Scientist: The target is an acyl carrier protein from Pseudobdellovibrionaceae: MNQYSTQVVDIVNNILHEKFEVPKDALVPTANLKEDLQLDSLDFVDMFILLEQETGKNPQNVDFMKIKNLGDIYQLVSELTVQETVN

The starting nanobody, our first template, is: QVQLVESGGGLVQAGGSLRLSCAASGFTATILAYGWYRQAPGKEREFVAAITVVRGNTYYADSVKGRFTISRDNAKNTVYLQMNSLKPEDTAVYYCAVMALDRSRGNYILYYWGQGTQVTVSS

Folding the sequences together gives this model.
């Protein structure tokens, strides 16, 4: 499995756990955001605002058709922070 | 053509108040949220406040919580920022922003920005 940096994972998981009350043990990359984590399309608006607060970056040109699983959010945040997981 | 027009900036003494307005027009995309950002000289633009359109949830930067209030007028596509107990550190150009869903090229989230309004807080 492609690994995400601990910083990216921590940012996303803290938002989901603290703000959306998602249990920590449900936070796996393959979890479906709607089906498994019970996040609706309006929750994504709030989540994007919270991600911007944490990263300082606006998620420009985000294609909602590609955002299905928690791993997709990790990928988005990785692109926003421009952090490598190597080394 | 999409336009965001800020107004209400100016010079105010510390402890004072200002109310910023931002009128949004020309949007064919669905507006999801309004936001206020600010940029002081020599600093990066920072988040100040946001309000979501459908649910009305509000978010504030820690530095402004309890002093600033974001609100909107549903009928006029206008967002406001009430700024109370202003400090010299609040001096910045304030920008209105809109998060919108653009369905014309799929379902993309896009941000639109106003030209900014200067707020200066003297001690």
């Amino acid at each position: 499995m492609n690994q995400y940096s601990t910083q990216v994972v921590d940012i996303v998981n803290n938002i989901l756990h603290e703000k959306f009350e998602v249990p920590k043990d449900a936070l796996v990359p393959t979890a479906n955001l709607k089906e498994d984590l019970q996040l609706d399309s309006l929750d994504f608006v709030d989540m994007f605002i919270l991600l911007e607060q944490e990263t300082g970056k606006n998620p420009q040109n985000v294609d909602f058709m590609k955002i299905k699983n928690l791993g997709d959010i990790y990928q988005l945040v990785s692109e926003l922070t421009v952090q490598e997981t190597v080394n | 053509q999409v336009q965001l027009v800020e107004s209400g900036g100016g010079l105010v003494q510390a402890g004072g108040s200002l109310r910023l307005s931002c009128a949004a027009s020309g949007f064919t995309a669905t507006i999801l949220a309004y936001g206020w950002y600010r940029q002081a000289p020599g600093k990066e633009r920072e988040f100040v406040a946001a309000i979501t359109v459908v649910r009305g949830n509000t978010y504030y930067a820690d530095s402004v919580k309890g002093r600033f209030t974001i609100s909107r007028d549903n009928a006029k596509n206008t967002v406001y920022l009430q700024m109370n107990s202003l400090k010299p550190e609040d001096t910045a150009v304030y920008y209105c922003a809109v998060m919108a869903l653009d369905r014309s090229r799929g379902n993309y989230i896009l941000y639109y920005w106003g030209q900014g309004t200067q707020v200066t807080v003297s001690s």

Where do they meet?

Colleague: The binder's CDR2 faces a helical stretch of the target, from Leu42 to Gln53, that mixes acidic and hydrophobic side chains. CDR3 runs along target Asn58 to Phe64, pairing backbone to backbone. Numbering is sequential along each chain, not an antibody scheme. All structures and binding effects here are computed; none is measured.

Scientist: Would you expect R55H+I109Y to loosen the binder's hold?

Colleague: Yes, it is predicted to loosen. In CDR2, histidine loses Arg55's salt bridges to target Asp40 and Asp43. In CDR3, Tyr109 reaches target Ser41 and Phe44 but gives up a backbone hydrogen bond to Asn61. Either loss could be responsible.

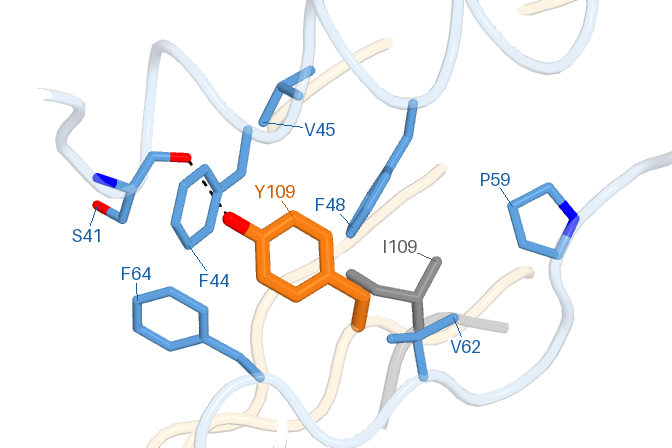
I109Y near target Ser41, Phe44 and Phe48, with the old side chain gray, the new one orange and target residues blue. Throughout, dashed lines are the polar contacts of just the one model drawn; the description keeps to bonds found in a majority of the models.

Scientist: I'm tempted to drop L32F+T52Y+N107Y. Would that mean missing a better binder?

Colleague: No, predicted binding falls sharply, and no reliable complex emerges. In the template, Leu32 in CDR1 and Thr52 in CDR2 touch target Val45, while Asn107 in CDR3 pairs with Phe64's backbone. The aromatic rings may crowd these spots.

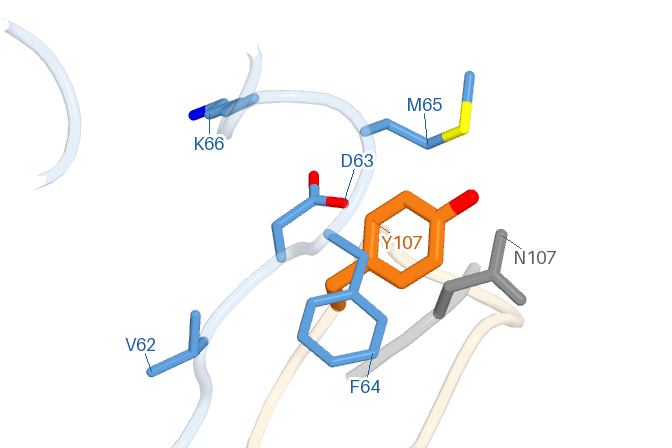
N107Y, overlaid on the template's pose, near target Asp63, Phe64 and Met65.

Scientist: Is Y59F an improvement over the template?

Colleague: No, it is predicted to be on par. This CDR2 residue loses its hydrogen bond to target Asp46, but the ring still rests against Asp46, Ile49 and Leu50. The hydroxyl appears dispensable.

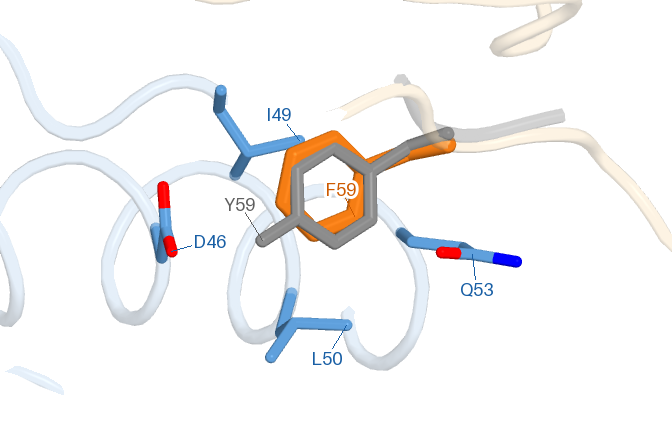
Y59F beside target Asp46, Ile49 and Leu50.

Scientist: Would Y59F+Y108S+Y111P weaken the hold?

Colleague: Yes, in the model. Y59F alone is neutral, so suspicion falls on the CDR3 substitutions. Tyr108 covers target Asn61 to Asp63, whereas serine only grazes Val62. Proline keeps Tyr111's contact with target Gln60 but loses Asn58 and Pro59. Binder Asn107's backbone bond to Phe64 also disappears.

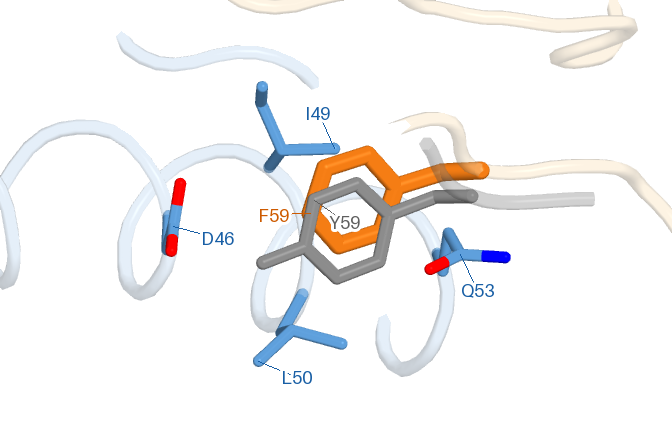
Y59F in this combination, with target Asp46, Ile49, Leu50 and Gln53.

Scientist: If I skip I109W, do I miss a better binder?

Colleague: Yes, keep it; it is predicted to bind better and becomes the template. Tryptophan retains isoleucine's contacts with target Phe48 and Phe64 and its backbone bonds to Asn61 and Val62, while extending to Val45 and Pro59. The larger ring probably fills this hydrophobic hollow more fully. Binder Tyr111 also gains a hydrogen bond to target Glu52.

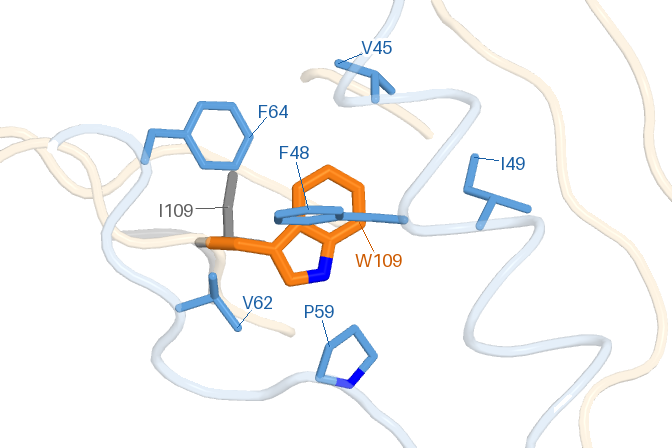
I109W among target Val45, Phe48, Pro59 and Phe64.

Scientist: Does L110A improve on the new template?

Colleague: No, the prediction is about level. Leu110 in CDR3 leans on target Asn61, and alanine makes no lasting contact, so that interaction seems to contribute little.

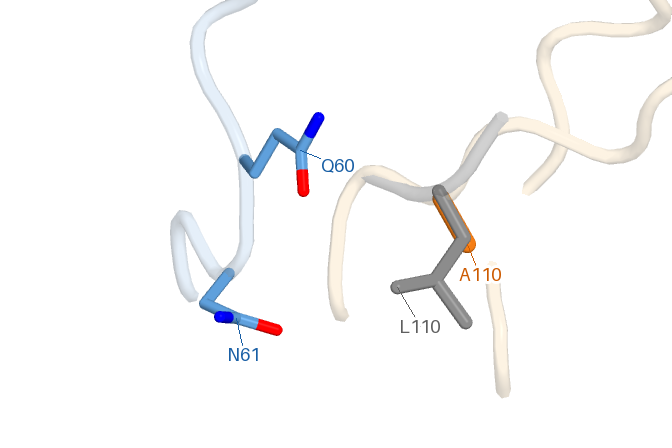
L110A near target Gln60 and Asn61.

Scientist: Would you expect L110M to loosen the hold?

Colleague: No, the predicted hold is unchanged. Methionine lies against target Asn61 as leucine does, which fits a tolerant position.

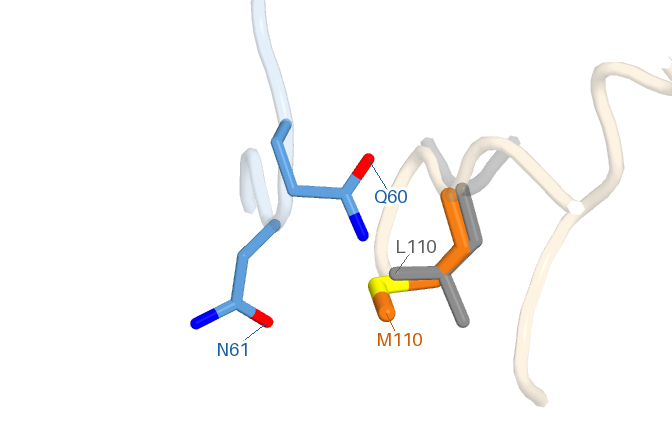
L110M beside target Gln60 and Asn61.

Scientist: Would dropping Y59R+M99Q cost us a better binder?

Colleague: No, drop it; predicted binding declines steeply, with no dependable pose. Binder Tyr59 and Met99, the latter in CDR3, both touch target Ile49 in the template. Polar replacements may suit that hydrophobic surface poorly, though their effects can't be separated.

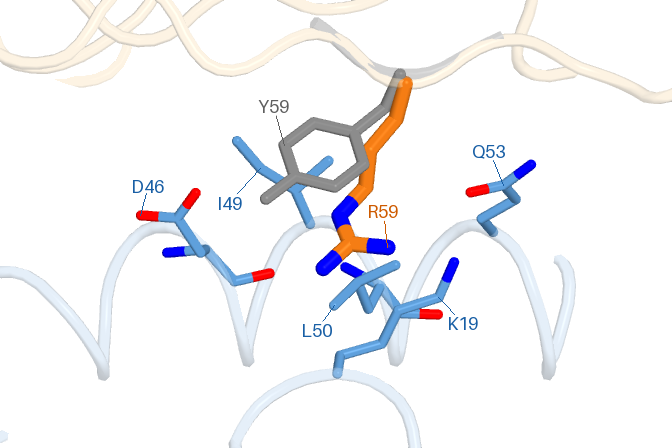
Y59R, superimposed on the template's pose, near target Asp46, Ile49 and Leu50.

Scientist: Is R105H a step forward?

Colleague: No, it is predicted to bind similarly. Arg105 in CDR3 only brushes target Asn61, and histidine has no persistent contact, so little is at stake.

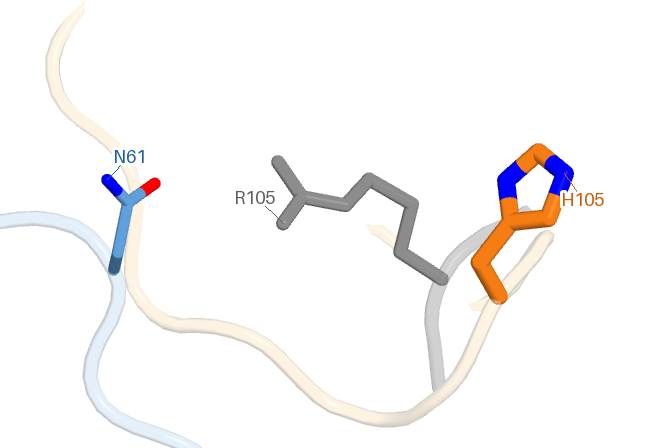
R105H with target Asn61.

Scientist: Should T52M+R55S+N107R loosen the hold?

Colleague: Yes, greatly, by the prediction, and the model finds no convincing placement. Serine cannot reproduce Arg55's salt bridges, and longer side chains at binder positions 52 and 107 might clash near target Val45 and Phe64. Those remain guesses.

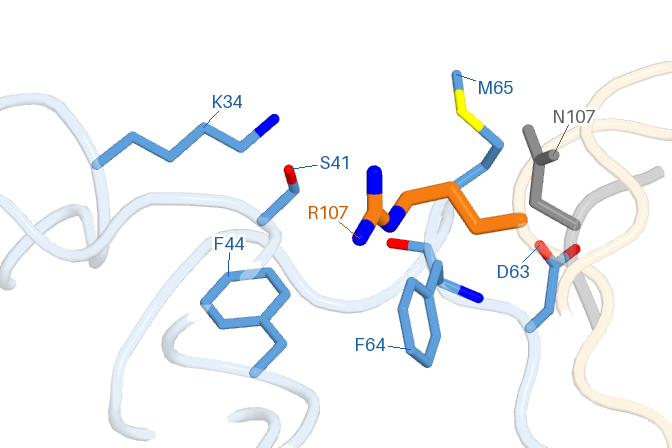
N107R, laid over the template's pose, near target Asp63, Phe64 and Met65.

Scientist: I'm inclined to leave out L32V+N57M+Y59F. Would I miss anything?

Colleague: No, predicted binding declines. Val32 still touches target Val45, although binder Thr52 no longer does. In CDR2, Met57 and Phe59 both give up hydrogen bonds to target Asp46. Losing Tyr59's alone is tolerated, but leaving that carboxylate without either partner may be costly.

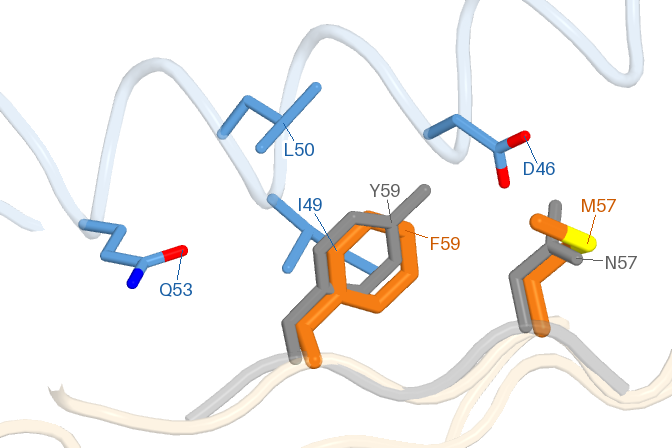
Y59F and N57M around target Asp46, Ile49 and Leu50.

Scientist: Is V54L+R55K an improvement?

Colleague: No, it is a predicted step backward. Leucine at CDR2 position 54 touches target Leu42, as valine does. Lysine keeps the salt bridge to target Asp43 but loses Asp40. Arginine's broad guanidinium group may span those acids better, though the leucine could also contribute.

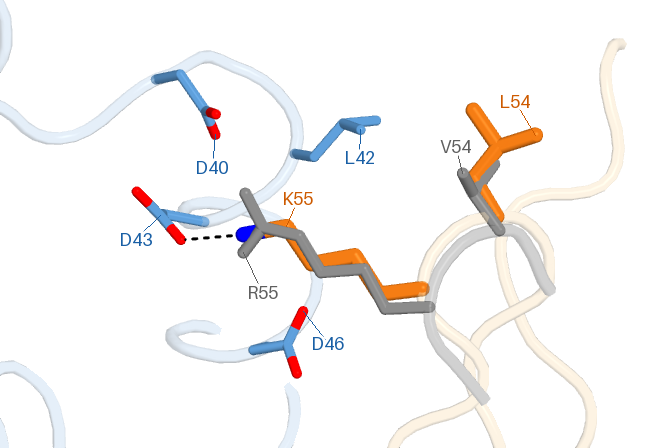
R55K and V54L near target Asp40, Leu42 and Asp43.

Scientist: Would you expect N107S+Y108R to weaken the grip?

Colleague: No, it is predicted to tighten it, and this mutant becomes the template. Ser107 preserves the backbone bond to target Phe64. Arg108 keeps tyrosine's contacts, adding a salt bridge to target Asp63 and a hydrogen bond to Asn61's backbone. That pairing plausibly outweighs repulsion from nearby target Lys66, but neither substitution is tested alone.

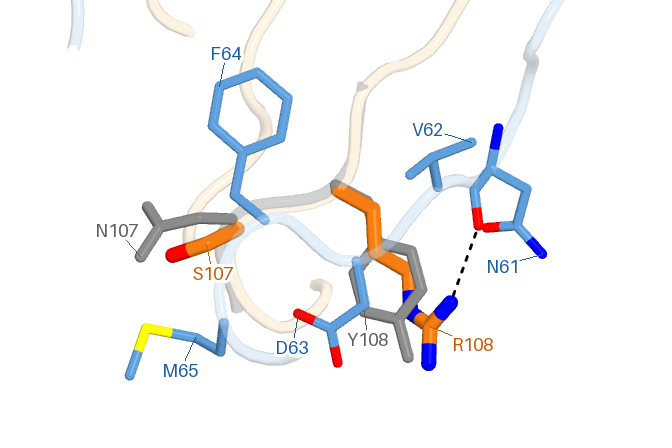
Y108R and N107S along target Asn61 to Met65.

Scientist: Would cutting V54E+S104P+L110M mean missing a better binder?

Colleague: Yes, predicted binding improves, so all three enter the template. Glu54 still touches target Leu42, CDR3 position 104 stays off the target, and Met110 adds Gln60. Elsewhere, binder Leu32 reaches target Phe64, while Ser107 hydrogen-bonds to Asp63 and touches Met65. Proline might steady the loop, but the contacts don't identify the cause, and L110M alone was neutral earlier.

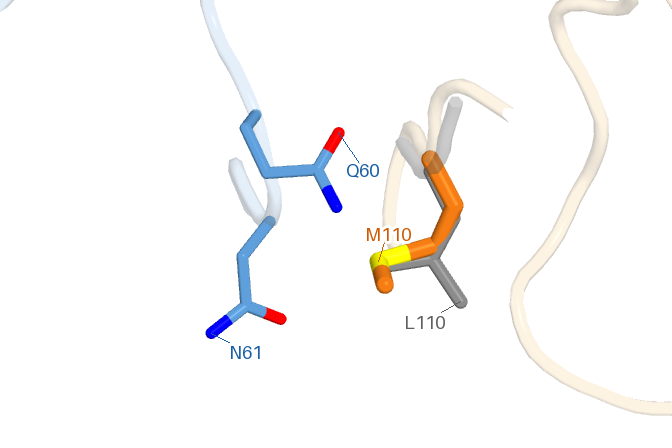
L110M in this combination, beside target Gln60 and Asn61.

Scientist: Does E54G+Y59S+S107A beat that template?

Colleague: No, it is a large predicted step backward, without a trustworthy pose. Shrinking these side chains removes what touches target Leu42, the ring covering Ile49 and Leu50, and the hydroxyl available to Asp63. Any of those losses could matter.

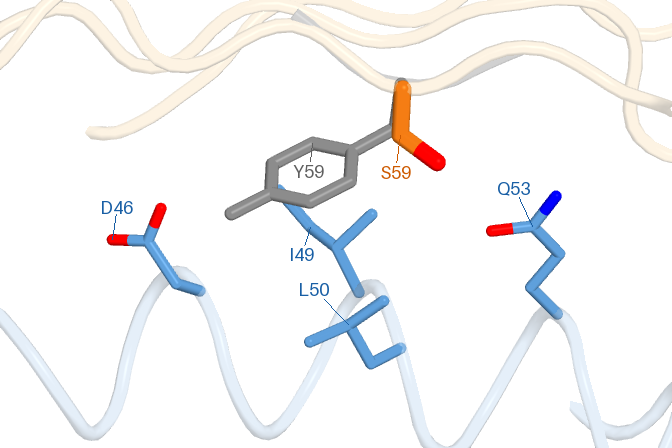
Y59S, placed on the template's pose, near target Asp46, Ile49 and Leu50.

Scientist: Would R55Y+R108M loosen the hold?

Colleague: Yes, the modelled hold weakens. Tyr55 hydrogen-bonds to target Asp40, but the salt bridges there and at Asp43 vanish. Met108 lies along target Asn61 to Asp63 without arginine's salt bridge or hydrogen bond. Removing positive charge opposite these acids is the likely cost.

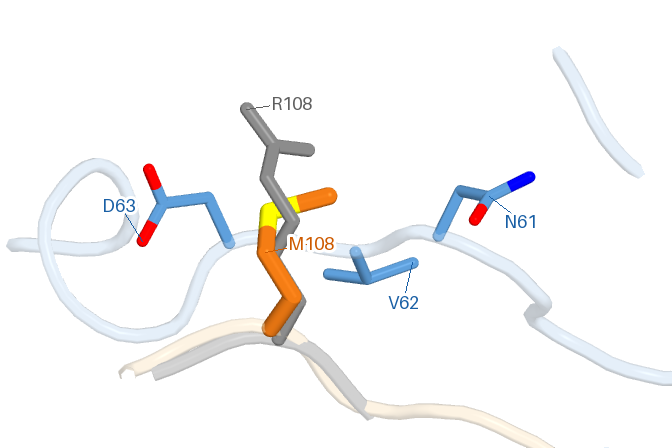
R108M along target Asn61, Val62 and Asp63.

Scientist: Suppose I drop the reversion W109I. Do I miss a better binder?

Colleague: No, predicted binding declines. Isoleucine keeps the backbone pairing and still touches target Phe48 and Phe64, but loses Val45, Ile49 and Pro59. As a lone substitution, it supports tryptophan's value in this template too.

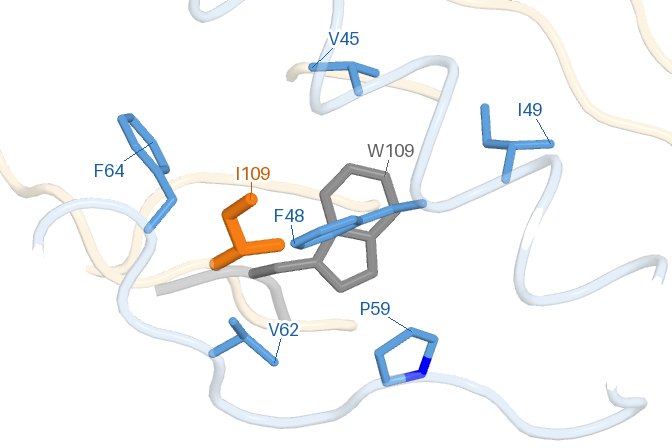
W109I among target Val45, Phe48, Ile49, Pro59 and Phe64.

Scientist: Is E54R+T58E+W109I an improvement?

Colleague: No, it is predicted to be much worse. Ile109 sheds the same contacts, and binder Tyr111 loses its hydrogen bond to target Glu52. Arg54 still touches target Leu42, and CDR2 position 58 stays off the target, so the contacts don't clearly explain the larger drop.

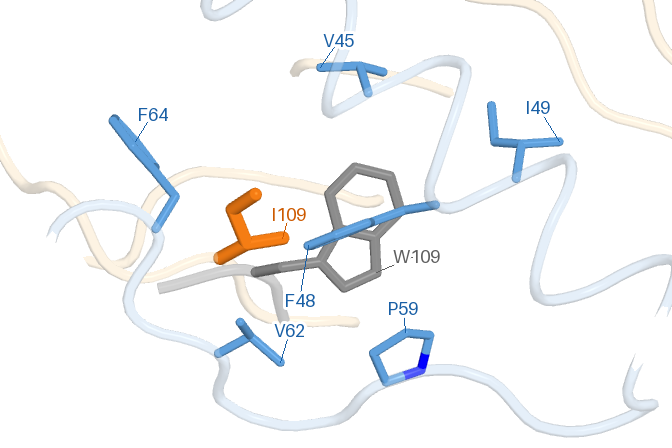
W109I in this combination, with target Val45, Phe48, Ile49 and Phe64.

Scientist: Would you expect E54V+S107N+W109I to loosen the hold?

Colleague: Yes, the predicted loss is large. All three restore starting residues. Val54 keeps touching target Leu42, but Asn107 lacks serine's hydrogen bond to Asp63, and Ile109 again covers less of the hollow. Since W109I alone costs less, position 54, position 107 or both probably matter too.

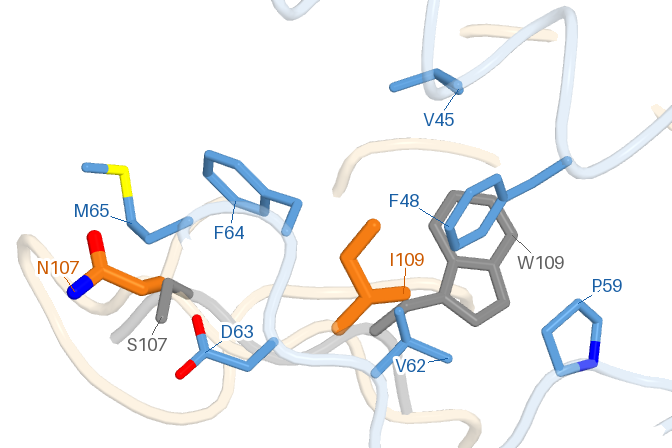
W109I and S107N near target Phe48, Asp63, Phe64 and Met65.

Scientist: Which design comes out best overall?

Colleague: The one carrying V54E+S104P+N107S+Y108R+I109W+L110M, predicted with a confident interface to bind far better than the start: QVQLVESGGGLVQAGGSLRLSCAASGFTATILAYGWYRQAPGKEREFVAAITVERGNTYYADSVKGRFTISRDNAKNTVYLQMNSLKPEDTAVYYCAVMALDRPRGSRWMYYWGQGTQVTVSS

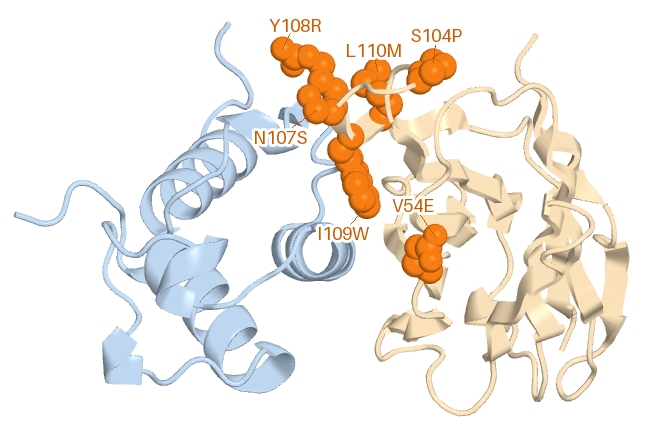
The final complex, with the target pale blue, the binder pale orange and the substituted side chains as orange spheres.

Scientist: So what does this target want from a binder?

Colleague: The predictions most clearly favor tryptophan at binder position 109, filling the hollow around target Val45, Phe48, Ile49, Pro59 and Phe64 while CDR3 keeps its backbone pairing. They favor an aromatic ring at 59 over target Ile49 and Leu50, with the hydroxyl optional.

With less certainty, because the substitutions come in groups, they favor arginine at 55 for target Asp40 and Asp43, arginine at 108 and serine at 107 for Asp63, a hydrogen-bond donor at 57 for Asp46, and tyrosine at 111 near Glu52 and Pro59. Binder positions 105 and 110 tolerate the changes tried, while Glu54 and Pro104 belong to the best design without a clear individual role.

The predictions argue against leaving the target's acids without partners, replacing the binder's cover over its hydrophobic helix face with small or polar residues, and combining bulky side chains at binder positions 32, 52 and 107.